# Antibody Fv design against a DUF167 domain-containing protein

The target is a DUF167 domain-containing protein from unclassified Minwuia.

Target sequence: MLLHLHVSPGASRSRVEDWRTDPDGTQRLRVRVAAPPEKGKANRAVIRLLADVLNVAPRDIEVVRGEISRAKTVQIAGAEAELRRLLPPQPPSGAQ

Starting Fv, numbered sequentially along each chain: VH: DVQLQESGPSLVKPSQTLSLTCSVTGDSVTSGEWSWIRKFPGNRLEYMGYVNEDGKAYYNPSLKSRISITRDTSKNQYYLDLNSVTTEDTATYYCANLELGYWGQGTLVTVSA VL: DIVLTQSPATLSVTPGNSVSLSCRASQSVLVDFHWYQQKSHESPRLLIKYVVNLHSGIPSRFSGSGSGTDFTLSINSVETEDFGMYFCQQPRGDFDTFGGGTKLEIK

Predicted starting complex, target first:
């Protein structure tokens, strides 16, 4: 499963937020992580948070785009329908 | 294996400060969130607050004027200070890391003249 | 404050029967919702994290469901070791809150 994220480092708590739609129509799951802005630390915190919420091992999650960007894409091993059910409901796609 | 152990007085007089220590082994107090929770007679749980990875504390608004949560990273401990206690502060006090599901054994603190 | 309202306050059950415990949040907590068990003279024990994720070492007869504001803990074929208090908890607001608890007792 590919999952597009918007990551806010330096938060008081790590947690999954709701969805946002970028101007180009890409839907990104907002996440906050309680890690310093150092990119390696933020990426590890994102992986730990998602592994916990999705009930998968950290090794099942890989940052495949945006390693040094707030706009990241992760690849997650597993059945996509099961994984998406564990996340906040994604709004319907399209410009409304 | 993460273990948490509360220590401090079991009896405190009204108007004094209740001071407790949580000793942590198996993980660092600089990793994650470290909380204080209390259970009143009658089985009601109250979240008191936490200290985060950066050492910043966050408090239940009902306690905000009386509570302080601090840590000592060299001892791997964190602390609760609750000022101006009354008999209504009598409870079993727990230190916990809720994210990992670890709780101390709890310590009963009685506030009595 | 996010208020968690548990119902019923007390639930009497014969071992072997199944039960469901309810918790309702005063506003959406998204997926930030957990269940704890506490037996007499013990510390709380994490049962279920993020609505549905069974914690390590918890028997598979426990399960969670729900979303947003309405959540359920189900115990399939209650065993005598399951009697005690059950609390829901949310860490999403400015501070965590717990429900008032459900006492599960032998009928």

All structures and binding effects here are computed predictions, not laboratory measurements.

## Trial 1

Heavy-chain Tyr50→Lys with light-chain Val52→Leu is predicted to diminish binding sharply relative to the starting design. Tyr50, in CDR-H2, rests against target Arg13, while Val52, in CDR-L2, only grazes target Leu86. The variant cannot be placed reliably, so its contacts are unknown, but a lysine beside the target's arginine may be repelled.

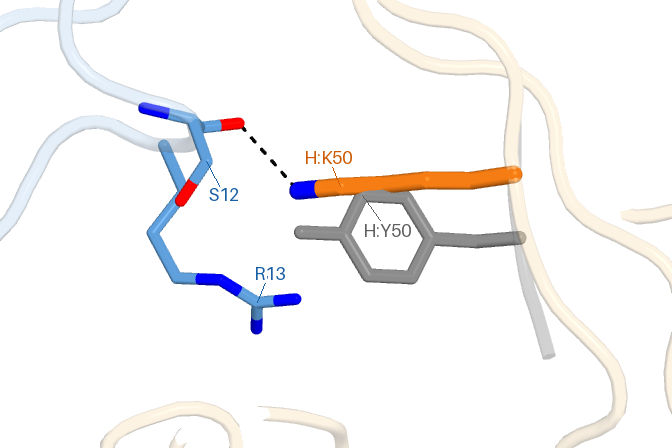
Heavy-chain Tyr50→Lys near target Ser12 and Arg13, with the old side chain gray, the new one orange and target residues blue. Each close-up shows one of several predicted models, with close polar atoms joined by dashes; a bond that most other predictions lack is treated as absent in the text.

## Trial 2

Light-chain Asn53→Ile, Gly93→Leu and Asp96→Tyr are together predicted to diminish binding greatly. Asn53 hydrogen-bonds to the backbone of target Asp52 and Val53, Gly93 brushes target Arg15, and Asp96 forms a salt bridge with target Arg13. No dependable complex emerges. Lost polar contacts or added bulk could be responsible.

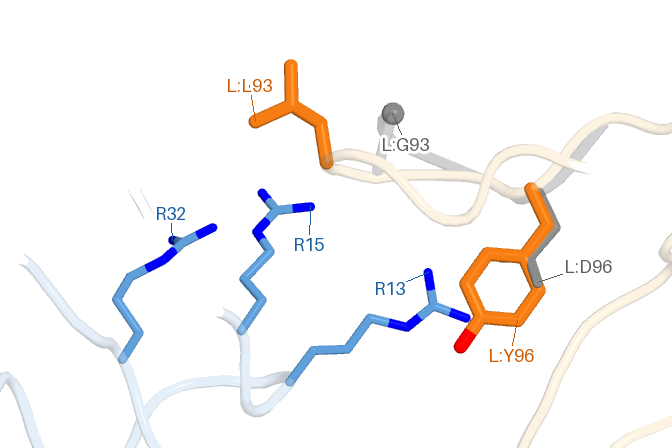
Light-chain Gly93→Leu and Asp96→Tyr, overlaid on the earlier pose near target Arg13, Arg15 and Arg32.

## Trial 3

Combining heavy-chain Glu53→Asp and Tyr58→His with light-chain Leu30→Ile and Asp32→Arg is predicted to diminish binding severely. Beforehand, Tyr58 lies against target Ser12 and Leu30 against target Glu17, Asp32 skims target Arg15 and Val16, and Glu53 has no stable partner. The new arrangement is uncertain, though a long, positive side chain may fit poorly so near target Arg15.

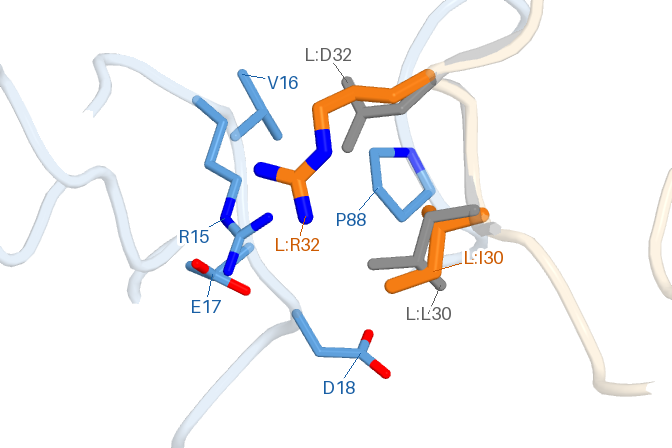
Light-chain Asp32→Arg and Leu30→Ile, overlaid on the earlier pose near target Arg15, Val16 and Glu17.

## Trial 4

With heavy-chain Tyr58→Leu and light-chain Tyr50→Phe, predicted binding is essentially unchanged, and neither swap is kept. Phe50 covers Asp52 and Val53 of the target helix as the tyrosine does, suggesting that the hydroxyl is dispensable. Leu58 gives up the contact with target Ser12, and heavy-chain Tyr47 loses its hydrogen bond to target Arg13, at no evident net cost.

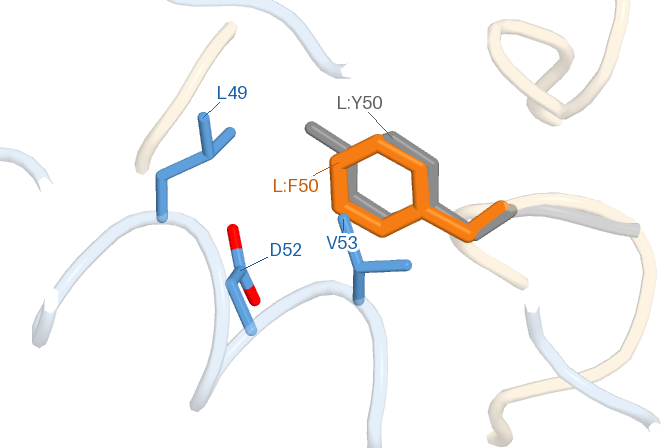
Light-chain Tyr50→Phe beside target Leu49, Asp52 and Val53.

## Trial 5

Heavy-chain Asn52→Arg joins light-chain Val52→Leu, Pro91→Ser and Arg92→Tyr in a set predicted to diminish binding strongly. The original Asn52 and Val52 make only glancing contact with the target. In CDR-L3, the Pro91 backbone hydrogen-bonds to target Arg13, while Arg92 hydrogen-bonds to target Arg15 and Val16 and pairs with the charge of target Glu17. Without a trustworthy structure for the variant, the contacts cannot explain the loss.

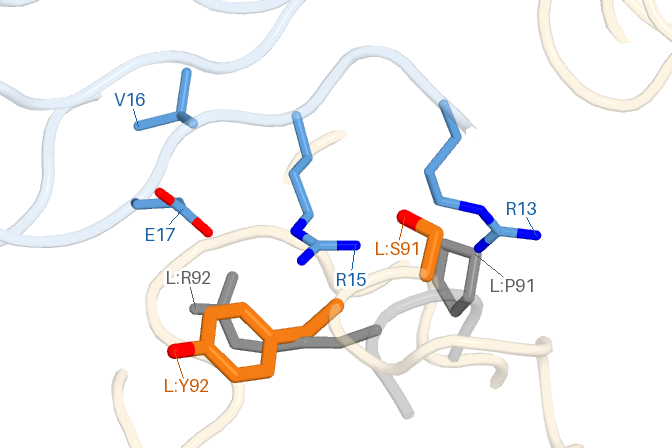
Light-chain Arg92→Tyr and Pro91→Ser near target Arg13, Arg15, Val16 and Glu17.

## Trial 6

Heavy-chain Asn52→Asp plus light-chain Asn53→Trp and Gly93→Arg is predicted to diminish binding by a wide margin. The variant's position on the target is unresolved. Tryptophan may be too large to reproduce the asparagine's hydrogen bonds to the backbone of target Asp52 and Val53. The other swaps put charges where the binder previously just skirts target Ser12 and Arg15.

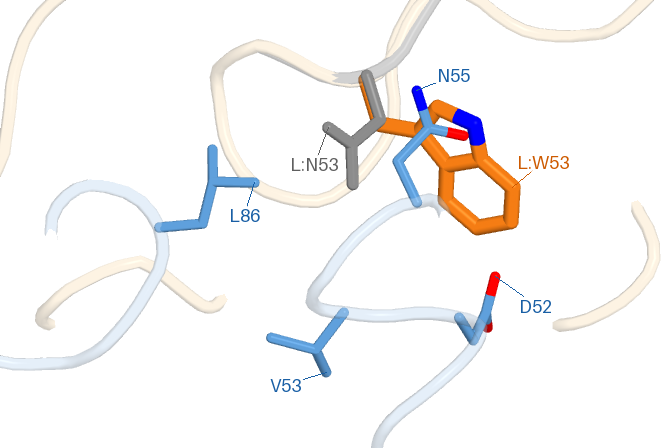
Light-chain Asn53→Trp, overlaid on the earlier pose near target Asp52, Val53 and Asn55.

## Trial 7

Together, heavy-chain Tyr50→Leu and light-chain Tyr50→Asp, Val52→Asp and Pro91→Leu are predicted to diminish binding steeply. The swaps remove the rings lying against target Arg13 and the target helix, and alter a residue whose backbone bonds to that arginine. No clear binding mode remains. The new aspartates may also be repelled by target Asp52.

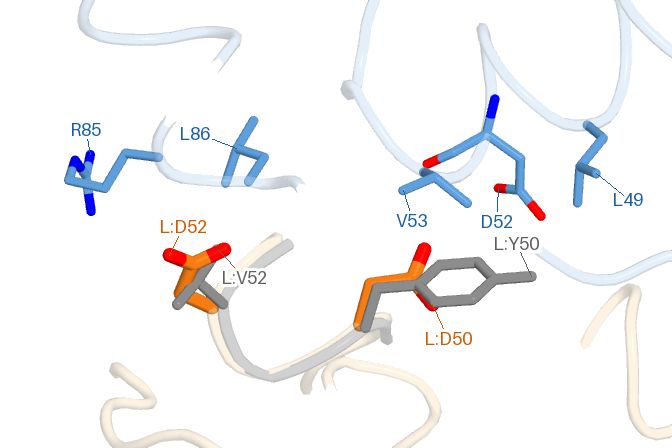
Light-chain Tyr50→Asp and Val52→Asp, overlaid on the earlier pose near target Asp52, Val53 and Leu86.

## Trial 8

The set of heavy-chain Tyr58→Asn and light-chain Tyr50→Ser, Pro91→Lys and Asp96→Asn is predicted to diminish binding greatly. Small polar residues replace the rings that meet target Ser12, Asp52 and Val53. Near target Arg13, a salt-bridging acid disappears and a positive charge arrives. Either change could matter, but the modelled complex is too uncertain to tell.

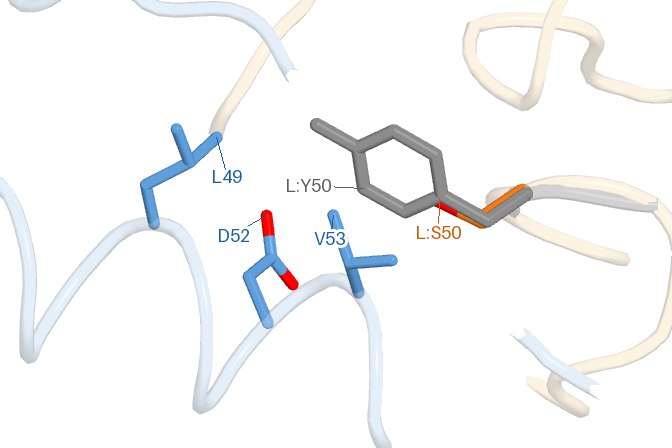
Light-chain Tyr50→Ser, overlaid on the earlier pose near target Leu49, Asp52 and Val53.

## Trial 9

Pairing heavy-chain Asn52→Tyr with light-chain Arg92→Pro is predicted to diminish binding sharply, leaving the starting Fv as the best design so far. The Arg92 backbone hydrogen-bonds to Arg15 in a target strand. Proline lacks an amide hydrogen and restricts loop shape, so it could disrupt that pairing, while Tyr52 might crowd target Ser12. No reliable structure is available to check either idea.

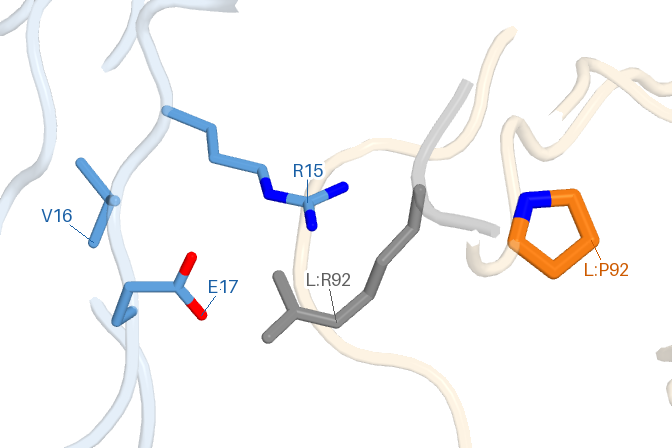
Light-chain Arg92→Pro, overlaid on the earlier pose near target Arg15, Val16 and Glu17.

## Trial 10

Light-chain Val52→Lys and Arg92→Tyr are predicted to boost binding, and both are carried forward. Where valine hardly reaches target Leu86, the longer Lys52 lies against it and hydrogen-bonds to the backbone of target Arg85.

Tyr92 keeps the backbone hydrogen bond to target Arg15 and packs against that residue, ending a close approach of positive charges. It gives up the bond to target Val16 and the salt bridge with target Glu17, while light-chain Leu30 gains contact with target Asp18. The new contacts and reduced repulsion plausibly outweigh those losses, though neither swap is tested alone.

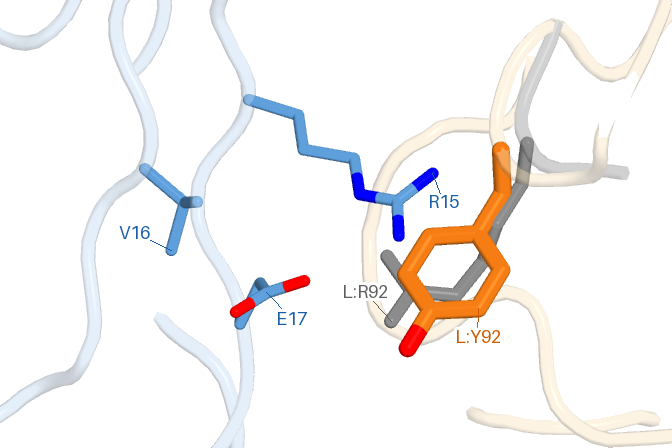
Light-chain Arg92→Tyr beside target Arg15, Val16 and Glu17.

## Trial 11

Adding heavy-chain Asn52→Arg and light-chain Leu30→Ser and Asp32→Asn is predicted to boost binding greatly, making this the best design so far. Arg52 reaches the backbone of the target loop at Ala11 and Ser12, forming hydrogen bonds where asparagine has no lasting contact.

In CDR-L1, Ser30 stays against target Glu17 and trades contact with target Asp18 for a hydrogen bond to the Glu17 backbone. Asn32 turns a faint contact into a hydrogen bond with the backbone of target Val16, perhaps because an amide can donate a hydrogen where a carboxylate cannot. Light-chain Val31 and Ser67 also gain contacts with target Val16 and Pro89, respectively, although light-chain Lys52 now approaches the like charge of target Arg85.

The common theme, and a likely source of the gain, is hydrogen bonding to the target's backbone. Heavy-chain Arg52 and light-chain Tyr92 both appear in trial 5, so their value seems to depend on the accompanying swaps.

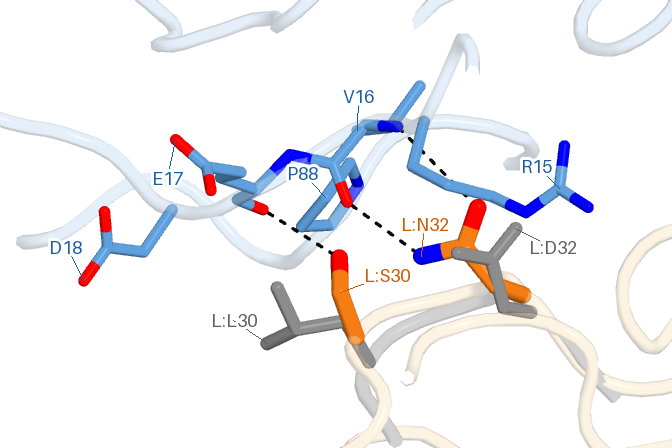
Light-chain Leu30→Ser and Asp32→Asn near target Arg15, Val16, Glu17 and Asp18.

## Trial 12

Heavy-chain Tyr50→His with light-chain Asn32→Ser and Tyr92→His is predicted to diminish binding relative to the best design so far. The histidines preserve the tyrosines' contacts with target Ser12, Arg13, Arg15 and Glu17, but the shorter Ser32 loses the hydrogen bond to target Val16.

Elsewhere, hydrogen bonds from heavy-chain Arg52 to target Ser12 and from light-chain Pro91 to target Arg15 disappear. New ones, from heavy-chain Ser35 to target Arg13 and from the His92 backbone to target Arg15, apparently do not compensate.

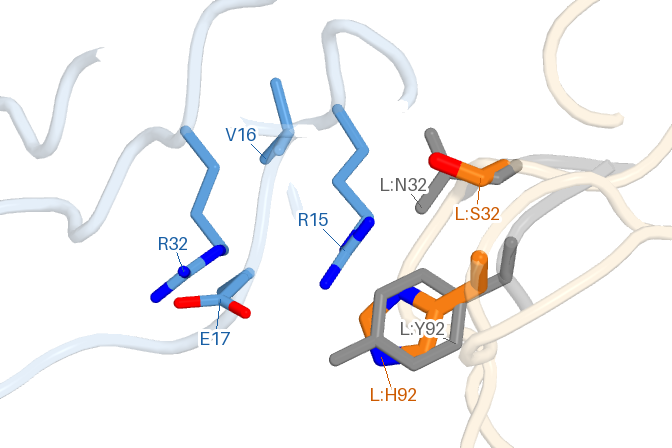
Light-chain Tyr92→His and Asn32→Ser near target Arg15, Val16 and Glu17.

## Trial 13

Heavy-chain Glu53→Arg and light-chain Val31→Leu, Tyr92→Gln and Gly93→Lys are jointly predicted to diminish binding severely. In the best design so far, Glu53 forms a salt bridge with target Arg48, and Arg53 replaces it with a probably repulsive pairing. Leu31 keeps contact with target Pro88 but shifts from target Val16 to Leu87, and Gln92 loses the ring's packing against target Arg15 and Glu17. A backbone hydrogen bond from Lys93 to target Ser12 seems too little to offset this.

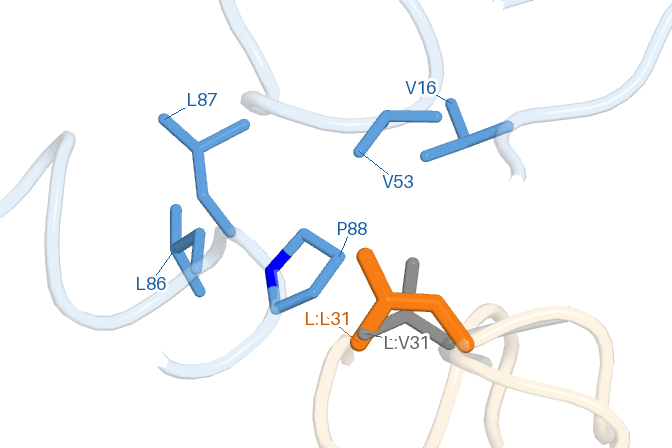
Light-chain Val31→Leu among target Val16, Leu87 and Pro88.

## Trial 14

The combination of heavy-chain Glu33→Asp with light-chain Tyr92→Trp and Phe95→Val is predicted to diminish binding and is not kept. Asp33, in CDR-H1, retains the charge but loses the salt bridge with target Arg13, presumably for lack of reach. Trp92 engages target Arg15 but no longer Glu17, and neither Phe95 nor Val95 makes steady contact. Heavy-chain Glu99 also comes near the like-charged target Asp52.

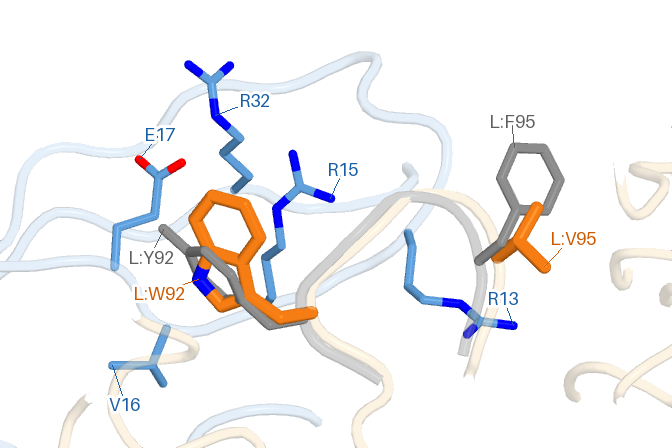
Light-chain Tyr92→Trp and Phe95→Val with target Arg13, Arg15 and Glu17.

## Trial 15

Heavy-chain Glu33→Tyr with light-chain Pro91→Ser, Phe95→Ile and Asp96→Ser is predicted to boost binding, and the set is kept. The salt bridges from Glu33 and Asp96 to target Arg13 disappear, and Tyr33 lies against the arginine instead, possibly in a cation–π interaction. Ser91 loses the proline's backbone bond to target Arg15, leaving it, like Ser96, in only marginal contact. Ile95, like phenylalanine, has no stable partner.

Meanwhile, light-chain Asp94 gains a salt bridge with target Arg15, and light-chain Asn32 and Asn53 settle against target Val16 and Asn55, respectively. The benefit may therefore be partly indirect.

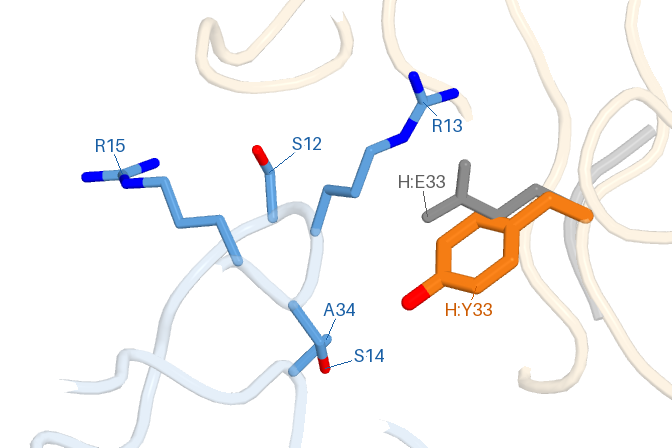
Heavy-chain Glu33→Tyr near target Ser12, Arg13 and Ser14.

## The resulting design and what the target favors

The trial 15 design is the best overall, and its swaps, accumulated in trials 10, 11 and 15, are predicted to boost binding greatly over the start. Its interface is modelled with confidence.

Final sequence: VH: DVQLQESGPSLVKPSQTLSLTCSVTGDSVTSGYWSWIRKFPGNRLEYMGYVREDGKAYYNPSLKSRISITRDTSKNQYYLDLNSVTTEDTATYYCANLELGYWGQGTLVTVSA VL: DIVLTQSPATLSVTPGNSVSLSCRASQSVSVNFHWYQQKSHESPRLLIKYVKNLHSGIPSRFSGSGSGTDFTLSINSVETEDFGMYFCQQSYGDISTFGGGTKLEIK

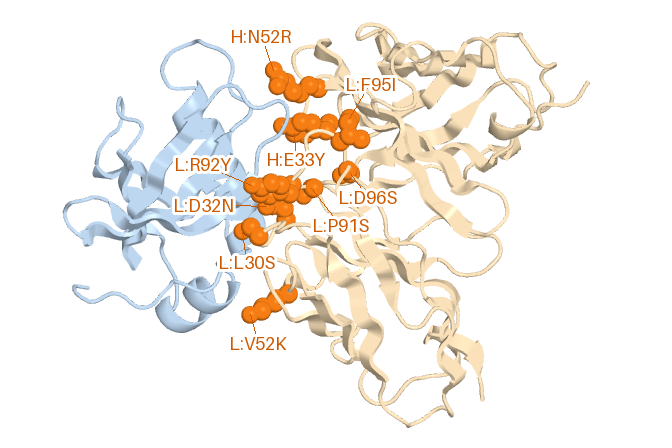
The whole final complex, with the target pale blue, the binder pale orange and side chains that differ from the start as orange spheres.

The predictions favor a binder that hydrogen-bonds to the target backbone between Ala11 and Glu17. That means a long donor such as heavy-chain Arg52 and compact polar residues such as light-chain Ser30 and Asn32. Target Arg13 and Arg15 appear to suit the aromatic rings of heavy-chain Tyr33 and light-chain Tyr92, with light-chain Asp94 supplying a countercharge for Arg15. Heavy-chain Tyr47, Tyr50 and Tyr58 complete the contacts with target Ser12 and Arg13.

Along the target helix, the favored design pairs heavy-chain Glu53 with target Arg48 and light-chain Lys49 with target Asp52. Beside them it keeps light-chain Asn53 and a ring at light-chain position 50, where phenylalanine also seems acceptable. Light-chain Val31 and the long Lys52 engage the target stretch from Arg85 to Pro88.

The predictions disfavor sets that reverse the charge of heavy-chain Glu53, remove the ring at position 50 of either chain, put proline at light-chain position 92, or introduce bulky residues at light-chain positions 53 and 93. Because every trial combines swaps, these preferences remain inferences about individual positions.